# A nanobody against a Sphingomonas STAS domain protein

Our target is a STAS domain-containing protein from Sphingomonas. The site centres on a beta strand carrying acidic side chains, flanked by a helix and several loops.

Target sequence: MPFAADLASQLEQHDAIELDLSAVAEADVSLLQLVCAARRQAERDGKSLRLAMPVHDALAALLERAGFLTDIPSADQNFWFHGDLPR

Starting nanobody: EVQLLESGGGEVQPGGSLRLSCAASGFTLSTYLASWYRQAPGKQREWVSTINPGGSFYYAESVKGRFTISRDNAKNTLYLQMSSLRAEDTAVYYCAANYTTESGGVEIGSSSNRYWGQGTLVTVKP

This is the structural model for those sequences.
């Protein structure tokens, strides 16, 4: 998937990456899983992966349908819904 | 050399309207993710609104229905039309731009490519 490779390349080249998901009209769970995997990899490498803004309503609904929002840690809730919160 | 210059701030009564402008120079604003942030005295800076290169726009819940972000590509300028202003909207408003590349519908940017304006003060009097 070109996106997965492009994101991995950006994380290799930069210490702090922001993603803007606002233009994603047709998303599925695999996109959300790729973002989560990249976030975990960034954490292991001491790097930052953030969203430029909170997810829009369509992505929030997908997160809910896919079970991402059930009993989530506050850090994950902040990741998806408060992309410029805690430094 | 990138410059963002905000203007249009001032004093306004509750329920009033203001239009903020952010003139960009040194780069083409429409190829950047462009945002407004605000910071009230003693508070953390908070996100207000964003318009992406494709023209889609998003708003913080606290301003939805009252604020409208727009971009005039011919003038290389970002706008924030504010209406139904409340005392809680009092803040210094900042324009920000971040260079991004698109992959799979996602805009990917680095924090080192983000630029900020100097800010313009909006005061909503009681």
């Amino acid at each position: 998937m070109p996106f997965a490779a492009d994101l991995a390349s950006q994380l290799e080249q930069h210490d702090a990456i922001e993603l803007d998901l606002s233009a994603v009209a047709e998303a599925d769970v695999s996109l959300l899983q790729l973002v989560c995997a990249a976030r975990r990899q960034a954490e292991r490498d001491g790097k930052s992966l953030r969203l430029a803004m909170p997810v829009h309503d369509a992505l929030a609904a997908l997160l809910e349908r896919a079970g991402f929002l059930t009993d989530i840690p506050s850090a994950d809730q902040n990741f998806w819904f408060h992309g410029d919160l805690p430094r | 050399e990138v410059q963002l210059l905000e203007s249009g701030g001032g004093e306004v009564q509750p329920g009033g309207s203001l239009r903020l402008s952010c003139a960009a120079s040194g780069f083409t604003l429409s190829t950047y993710l462009a945002s407004w942030y605000r910071q009230a005295p003693g508070k953390q800076r908070e996100w207000v609104s964003t318009i992406n290169p494709g023209g889609s726009f998003y708003y913080a819940e606290s301003v939805k229905g009252r604020f409208t972000i727009s971009r005039d590509n011919a003038k290389n300028t970002l706008y924030l039309q504010m209406s139904s202003l409340r005392a809680e909207d009092t803040a210094v408003y900042y324009c920000a731009a971040n260079y991004t590349t698109e992959s799979g519908g996602v805009e990917i940017g680095s924090s080192s490519n983000r630029y900020w304006g100097q800010g313009t003060l909006v005061t909503v009097k009681p």

Every structure here, like every gain, loss or lack of change, is a computed estimate and not a measurement. Numbering runs sequentially along each chain, without an antibody scheme.

At the start, the nanobody's CDR3 lies alongside that strand, with binder residues 107, 109 and 111 making backbone hydrogen bonds to target Asp20, Glu18 and Ala16. Every substitution is in the binder, and each variant is built on and compared with the best design so far, the incumbent.

## The paired strand and its flanks

We begin in CDR3 with p.Glu107Lys and p.Ser111Ile, and the modelled interaction gets weaker. Both original residues pair with the target backbone, at Asp20 and Ala16. Lysine might seem a natural partner for aspartate, but the variant cannot be placed reliably, so we cannot tell whether the charge reversal or the branched isoleucine is responsible.

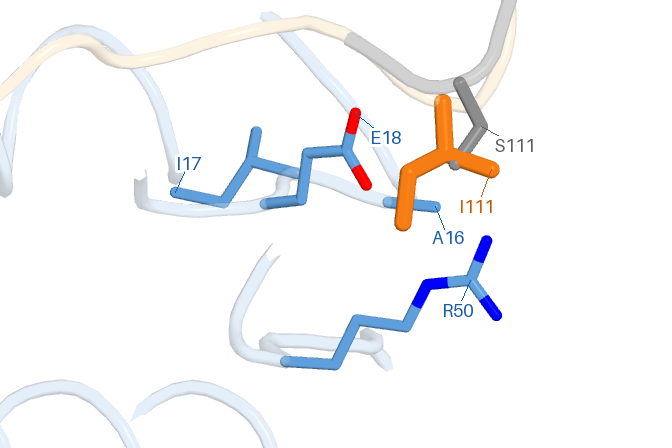
Here is p.Ser111Ile, with the old side chain gray, the new one orange, and target Ala16, Ile17, Glu18 and Arg50 blue. Here and below, any dashes link polar atoms that lie close in one sampled model; only those that persist from model to model count as bonds in the text.

Next come p.Tyr58Arg in CDR2 and p.Ser111Arg, a pair predicted to be harmful. Binder Tyr58 rests against target Ser22 and hydrogen-bonds to its backbone, while Ser111 pairs with target Ala16. The arginines' contacts are uncertain; long, flexible side chains may be poor replacements for a flat ring and a compact serine.

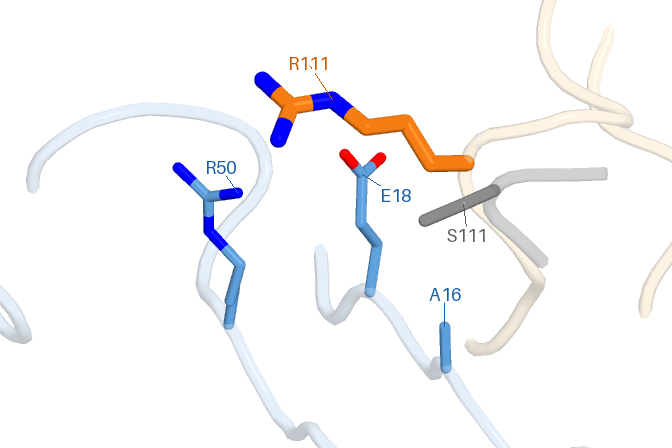
The p.Ser111Arg substitution is shown with target Ala16, Glu18 and Arg50.

With p.Thr50Leu in CDR2 and p.Ile108Asn in CDR3, the nanobody is less likely to bind, by the model. Thr50 touches target Met53, and Ile108 nestles against target Phe3, Gln10 and Leu19. No dependable arrangement emerges afterwards. Polar asparagine plausibly suits that largely greasy patch poorly, though the leucine may contribute.

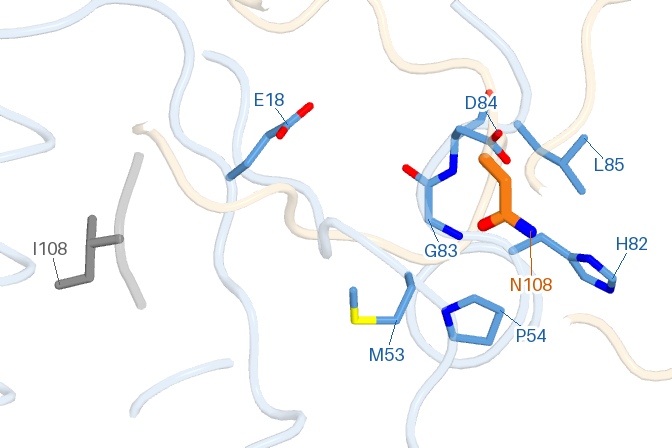
Overlaid on the incumbent's pose, p.Ile108Asn appears with target residues including Glu18, Met53, Pro54 and His82.

Combining p.Thr101Tyr and p.Glu107Ser in CDR3 is predicted to impair binding. Thr101 only grazes target Gln10, whereas Glu107 lies against target Asp20 and bonds to its backbone. Serine could in principle keep that bond, but the new contacts are unresolved and offer no explanation.

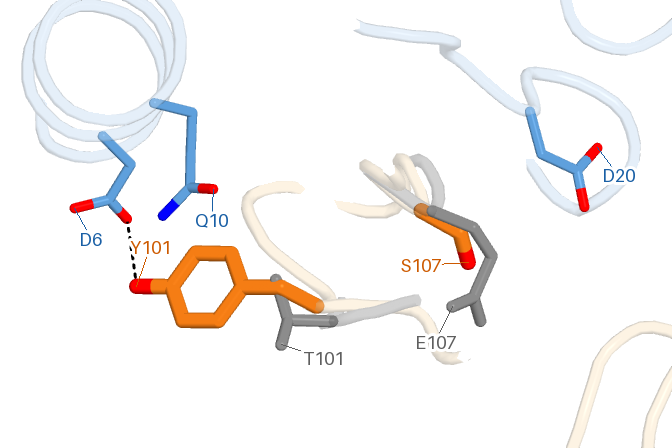
Target Asp6, Gln10 and Asp20 accompany p.Glu107Ser and p.Thr101Tyr.

Now take p.Pro53Ile in CDR2 with p.Ser111Ala. The modelled interaction gets stronger, and this becomes the incumbent. Binder position 53 has no consistent target contact as either residue, and Ala111 keeps serine's backbone bond to target Ala16. The contacts do not explain the gain, and both substitutions go forward together.

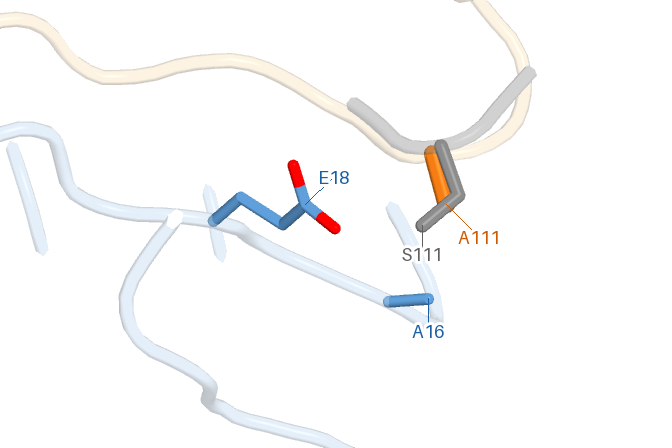
This view shows p.Ser111Ala beside target Ala16 and Glu18.

## Side chains around the strand

The variant carrying p.Asn52Lys and p.Arg114Tyr is far less likely to bind, by the model. In the incumbent, CDR2's Asn52 hydrogen-bonds to target Ser22, and CDR3's Arg114 forms a salt bridge with target Glu18. The new complex is ill-defined. Tyrosine cannot supply the positive charge and lysine may overshoot the serine, so either could matter.

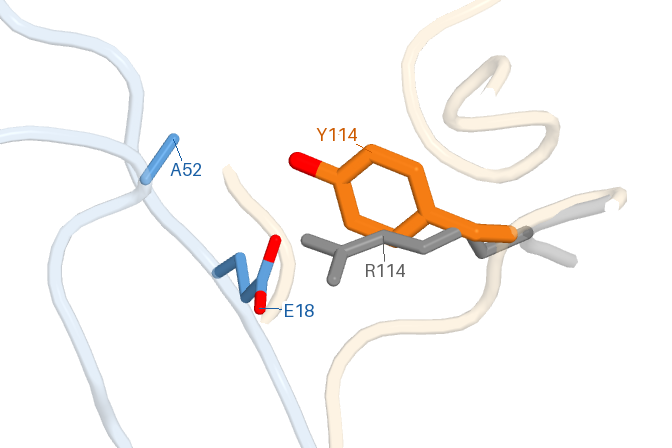
With the variant laid onto the incumbent's pose, p.Arg114Tyr is seen with target Glu18 and Ala52.

What about p.Thr101His with p.Val106Phe in CDR3? They are predicted to be very harmful. Thr101 is marginal, near target Gln10, but Val106 fits against target Phe3, Leu19 and Leu21. Without a trustworthy new structure, we can only suspect that phenylalanine, although hydrophobic, is too large for valine's place.

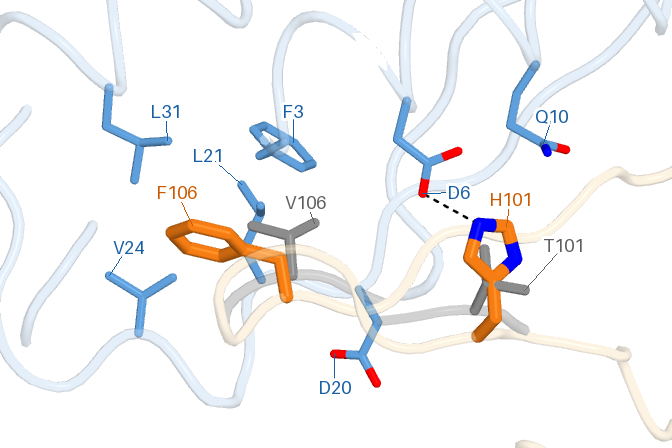
Both p.Val106Phe and p.Thr101His appear amid target residues including Phe3, Gln10, Leu21 and Leu31.

Together, p.Thr50Phe in CDR2 and p.Ser110Glu in CDR3 are predicted to improve binding, and both enter the incumbent. Phe50 keeps threonine's contact with target Met53 and also reaches Ala52. Glu110 lies against target His14, as serine does. Broader nonpolar contact could help, as could an acid beside histidine, but their effects are not separated.

The surroundings adjust too. Binder Asn52 switches its hydrogen bond from target Ser22 to Asp20, Ile108 reaches target Asp6, and Glu107 comes close to the like charge of target Asp20. Binder Leu33 and Trp47 lose touch with target Asp20 and Pro54, respectively.

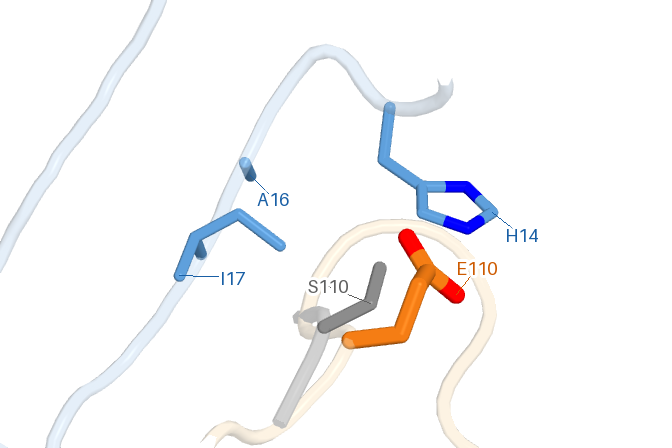
Target His14, Ala16 and Ile17 are drawn around p.Ser110Glu.

## The acidic strand and neighbouring helix

When we introduce p.Gly105Ile and p.Glu107Tyr, the modelled interaction gets much weaker. Gly105 just brushes target Ala23 and Val24, and Glu107 pairs with the backbone of target Asp20. Neither replacement can be located with confidence. Perhaps CDR3 needs glycine's flexibility to turn into the strand, or tyrosine is too bulky.

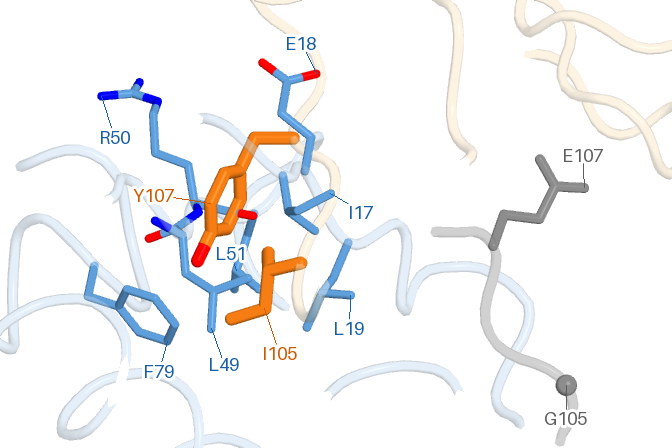
Superimposed on the incumbent's pose, p.Glu107Tyr and p.Gly105Ile appear with target residues including Ile17, Glu18, Leu19 and Arg50.

The pairing of p.Glu107Arg with p.Arg114Ser is predicted to impair binding severely. It removes the like charge beside target Asp20 but gives up the salt bridge to target Glu18, and no convincing complex results. That bridge may matter, since the earlier variant replacing Arg114 with tyrosine also fares badly.

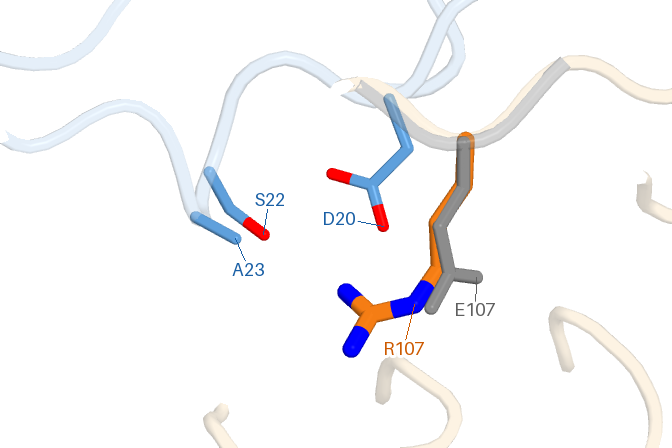
Here p.Glu107Arg is shown with target Asp20, Ser22 and Ala23.

A nanobody with p.Glu107Met and p.Ala111Val is less likely to bind, by the model. Met107 keeps the backbone bond to target Asp20 and rests against it without a like charge. Val111, like alanine, bonds to target Ala16 and touches Ala16 and Glu18. Binder Ile108 loses contact with target Asp6, but so little changes that the contacts do not clearly explain the decline.

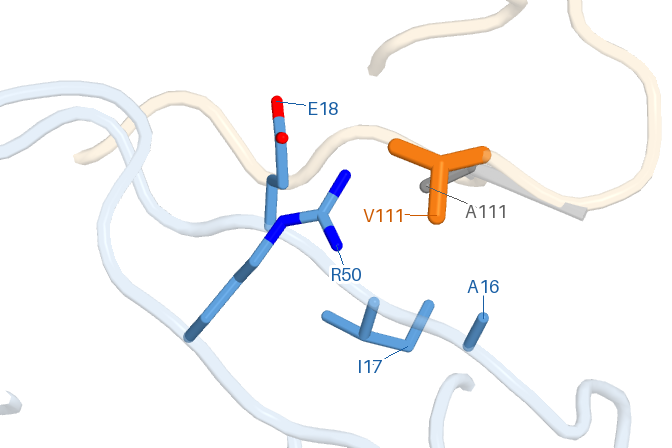
Target Ala16, Ile17, Glu18 and Arg50 frame p.Ala111Val.

Now p.Tyr58Arg returns alongside p.Ser103Arg, and the combination is predicted to be very harmful. Tyr58 lies across target Ser22 and Met53, while Ser103 in CDR3 meets the target helix at Phe3 and hydrogen-bonds to Asp6. The arginines have no settled placement. Opposite charge alone may not replace a short, well-aimed hydrogen bond or an aromatic surface.

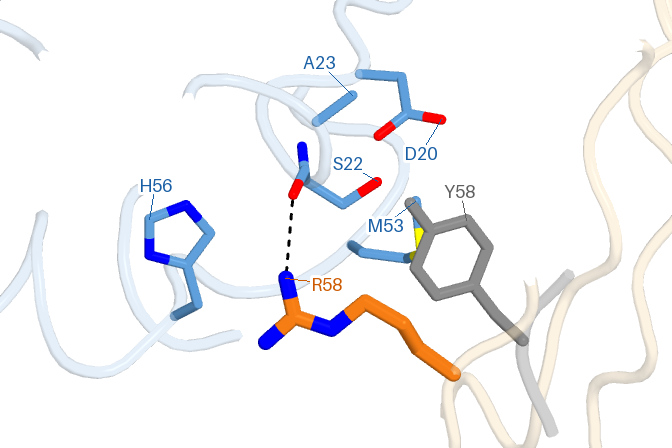
The view of p.Tyr58Arg includes target Asp20, Ser22, Met53 and His56.

With p.Glu110Trp and p.Ala111His, the modelled interaction weakens sharply. The original residues sit against target His14, Ala16 and Glu18. The new geometry is uncertain, but adjacent rings could crowd this end of the strand and disturb the backbone bond to Ala16.

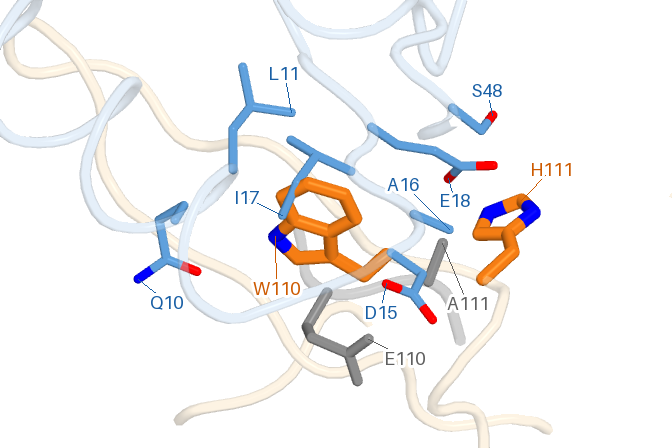
Laid onto the incumbent's pose, p.Glu110Trp and p.Ala111His appear with target residues including Gln10, Ala16, Ile17 and Glu18.

By the model, p.Ile108Arg plus p.Ser112Met makes binding far less likely. Ile108 now touches target Phe3, Asp6, Leu7, Gln10 and Leu19, and Ser112 hydrogen-bonds to the backbone of target Ala16. No reliable contacts replace these. As with asparagine earlier, a polar group at 108 probably suits the patch poorly, and methionine also lacks serine's hydroxyl.

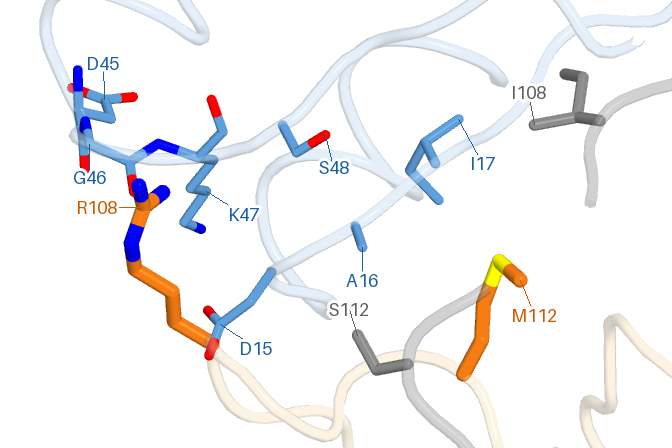
An overlay on the incumbent's pose shows p.Ile108Arg and p.Ser112Met with target residues including Asp15, Ala16, Ile17 and Lys47.

Next, p.Thr101Ser with p.Ser103Arg is predicted to impair binding greatly. Thr101 hardly reaches target Gln10, whereas Ser103 bonds to target Asp6, and the variant's position is unresolved. Arg103 is the likelier culprit, because it recurs in a large loss and its partner here is conservative, but it is not tested alone.

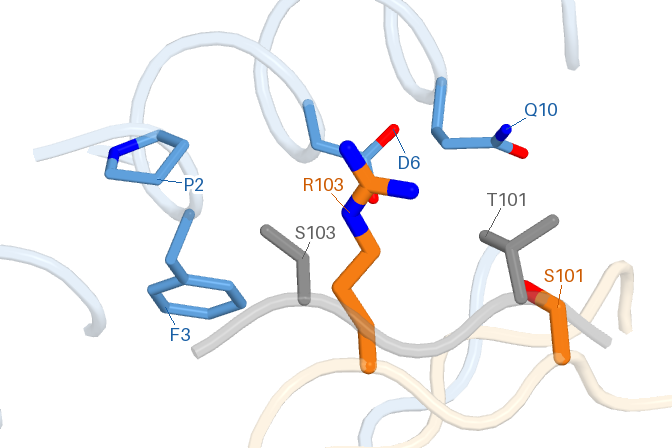
Target Pro2, Phe3, Asp6 and Gln10 are shown with p.Ser103Arg and p.Thr101Ser.

Introducing p.Glu110Leu and p.Ser112Phe makes the modelled interaction much weaker. Glu110 leans on target His14 and Ser112 bonds to target Ala16, while their replacements have no dependable contacts. This end of the site may prefer polar side chains to added hydrophobic bulk.

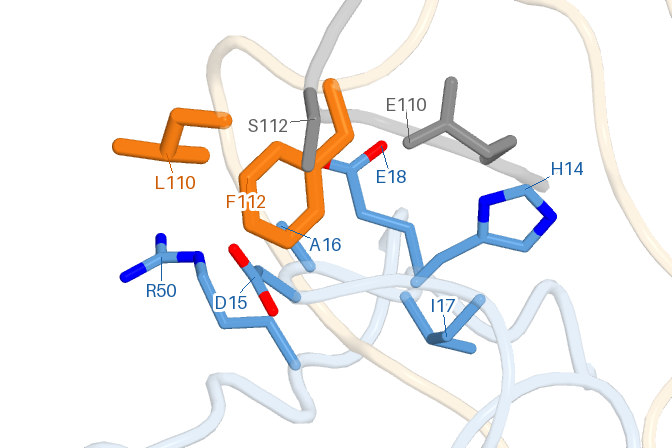
Placed onto the incumbent's pose, p.Glu110Leu and p.Ser112Phe appear with target residues including His14, Asp15, Ala16 and Glu18.

Consider p.Gly105Phe with p.Ala111Tyr, which together are predicted to be strongly harmful. Gly105 skims target Ala23 and Val24, and Ala111 sits close against target Ala16 and Glu18. The variant has no clear docking arrangement. Both positions trade a tiny residue for a ring, so crowding or altered loop shape is plausible.

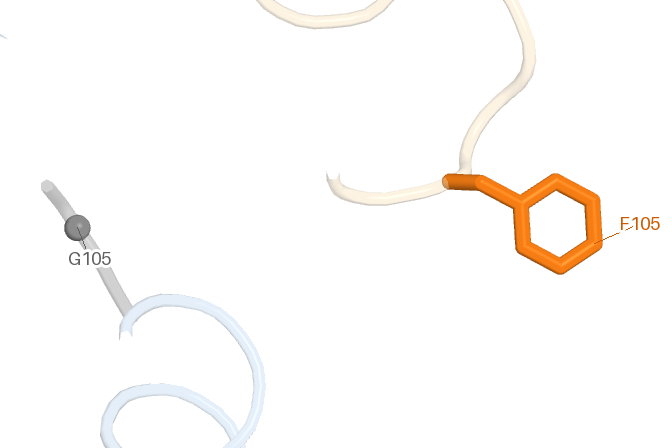
In this overlay on the incumbent's pose, p.Gly105Phe has no target residue near enough to draw.

With p.Glu107Ala and p.Ala111Pro, binding is much less likely, by the model. Both original residues pair with the target backbone, at Asp20 and Ala16. We lack a credible new structure, but proline has no amide hydrogen and restricts the backbone, which could well disrupt strand pairing.

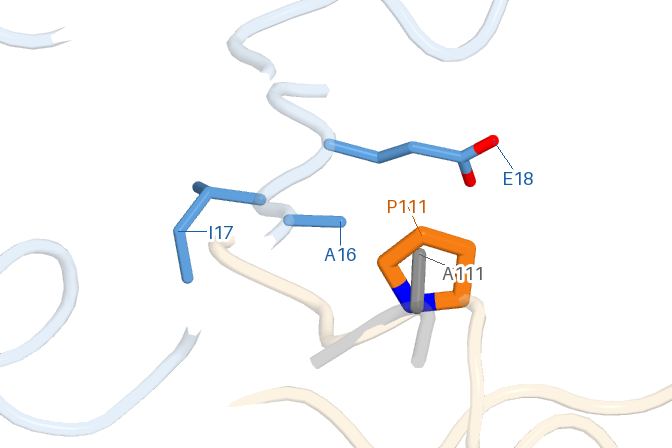
Here p.Ala111Pro appears with target Ala16, Ile17 and Glu18.

## Around target Met53 and Glu18

The substitutions p.Phe50Thr in CDR2 and p.Asn98Leu in CDR3 are predicted to improve binding greatly, and both are kept. Restored Thr50 touches target Met53 but gives up Ala52. Asn98, hydrogen-bonded to target Glu18 at the start, has no persistent contact in the incumbent; Leu98 rests against Glu18, possibly along the nonpolar stem of its side chain.

Binder Leu33 and Trp47 regain target Asp20 and Pro54, and Asn52 bonds to target Ser22 again instead of Asp20. Glu107's charge no longer sits close to target Asp20, and Ile108 leaves target Asp6. This reverses the shifts that accompany Phe50, suggesting that position 50 influences how the nanobody sits, although neither substitution can take sole credit for the gain.

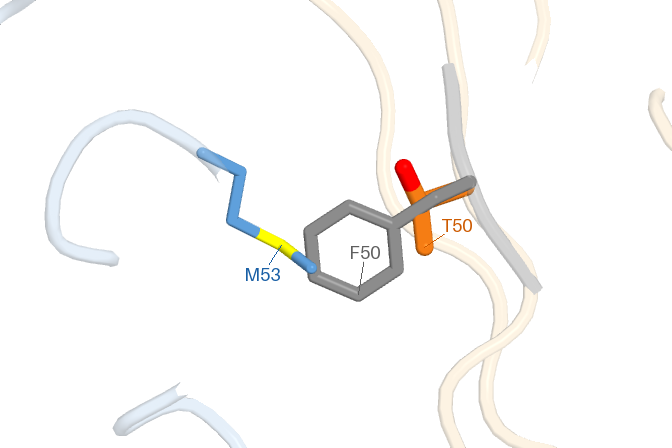
With the old binder laid onto the new pose, p.Phe50Thr is shown beside target Met53.

## What this target wants

That last variant is the best overall and is far more likely to bind than the start, by the model. It carries p.Pro53Ile, p.Asn98Leu, p.Ser110Glu and p.Ser111Ala.

Final nanobody: EVQLLESGGGEVQPGGSLRLSCAASGFTLSTYLASWYRQAPGKQREWVSTINIGGSFYYAESVKGRFTISRDNAKNTLYLQMSSLRAEDTAVYYCAALYTTESGGVEIGEASNRYWGQGTLVTVKP

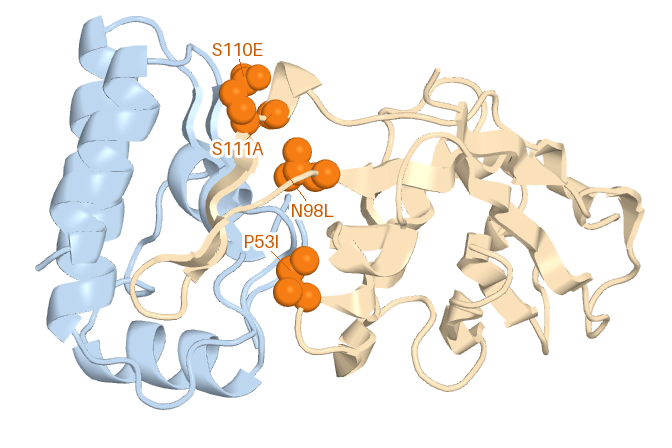
The whole final complex shows the target pale blue, the binder pale orange, and side chains that differ from the start as orange spheres.

The predictions favor a CDR3 that pairs with the target strand through the backbones of Glu107, Gly109 and a small residue such as Ala111. They favor aliphatic Val106 and Ile108 against target Phe3 and Leu19, a short hydrogen-bonding Ser103 at target Asp6, and Glu110 beside target His14. Target Glu18 is met by nonpolar Leu98 and positively charged Arg114.

Outside CDR3, the favored design sets Leu33 against target Asp20, framework Trp47 and compact Thr50 against target Met53, and polar Asn52 and aromatic Tyr58 at target Ser22.

Because substitutions come in pairs, individual preferences remain inferences. Still, the predictions argue against bulk at binder positions 105, 106, 111 and 112, proline in the paired strand, polar residues at 108, arginine at 58 or 103, and replacing Glu107 or Arg114. They favor keeping the backbones close, with modestly sized side chains filling the space around them.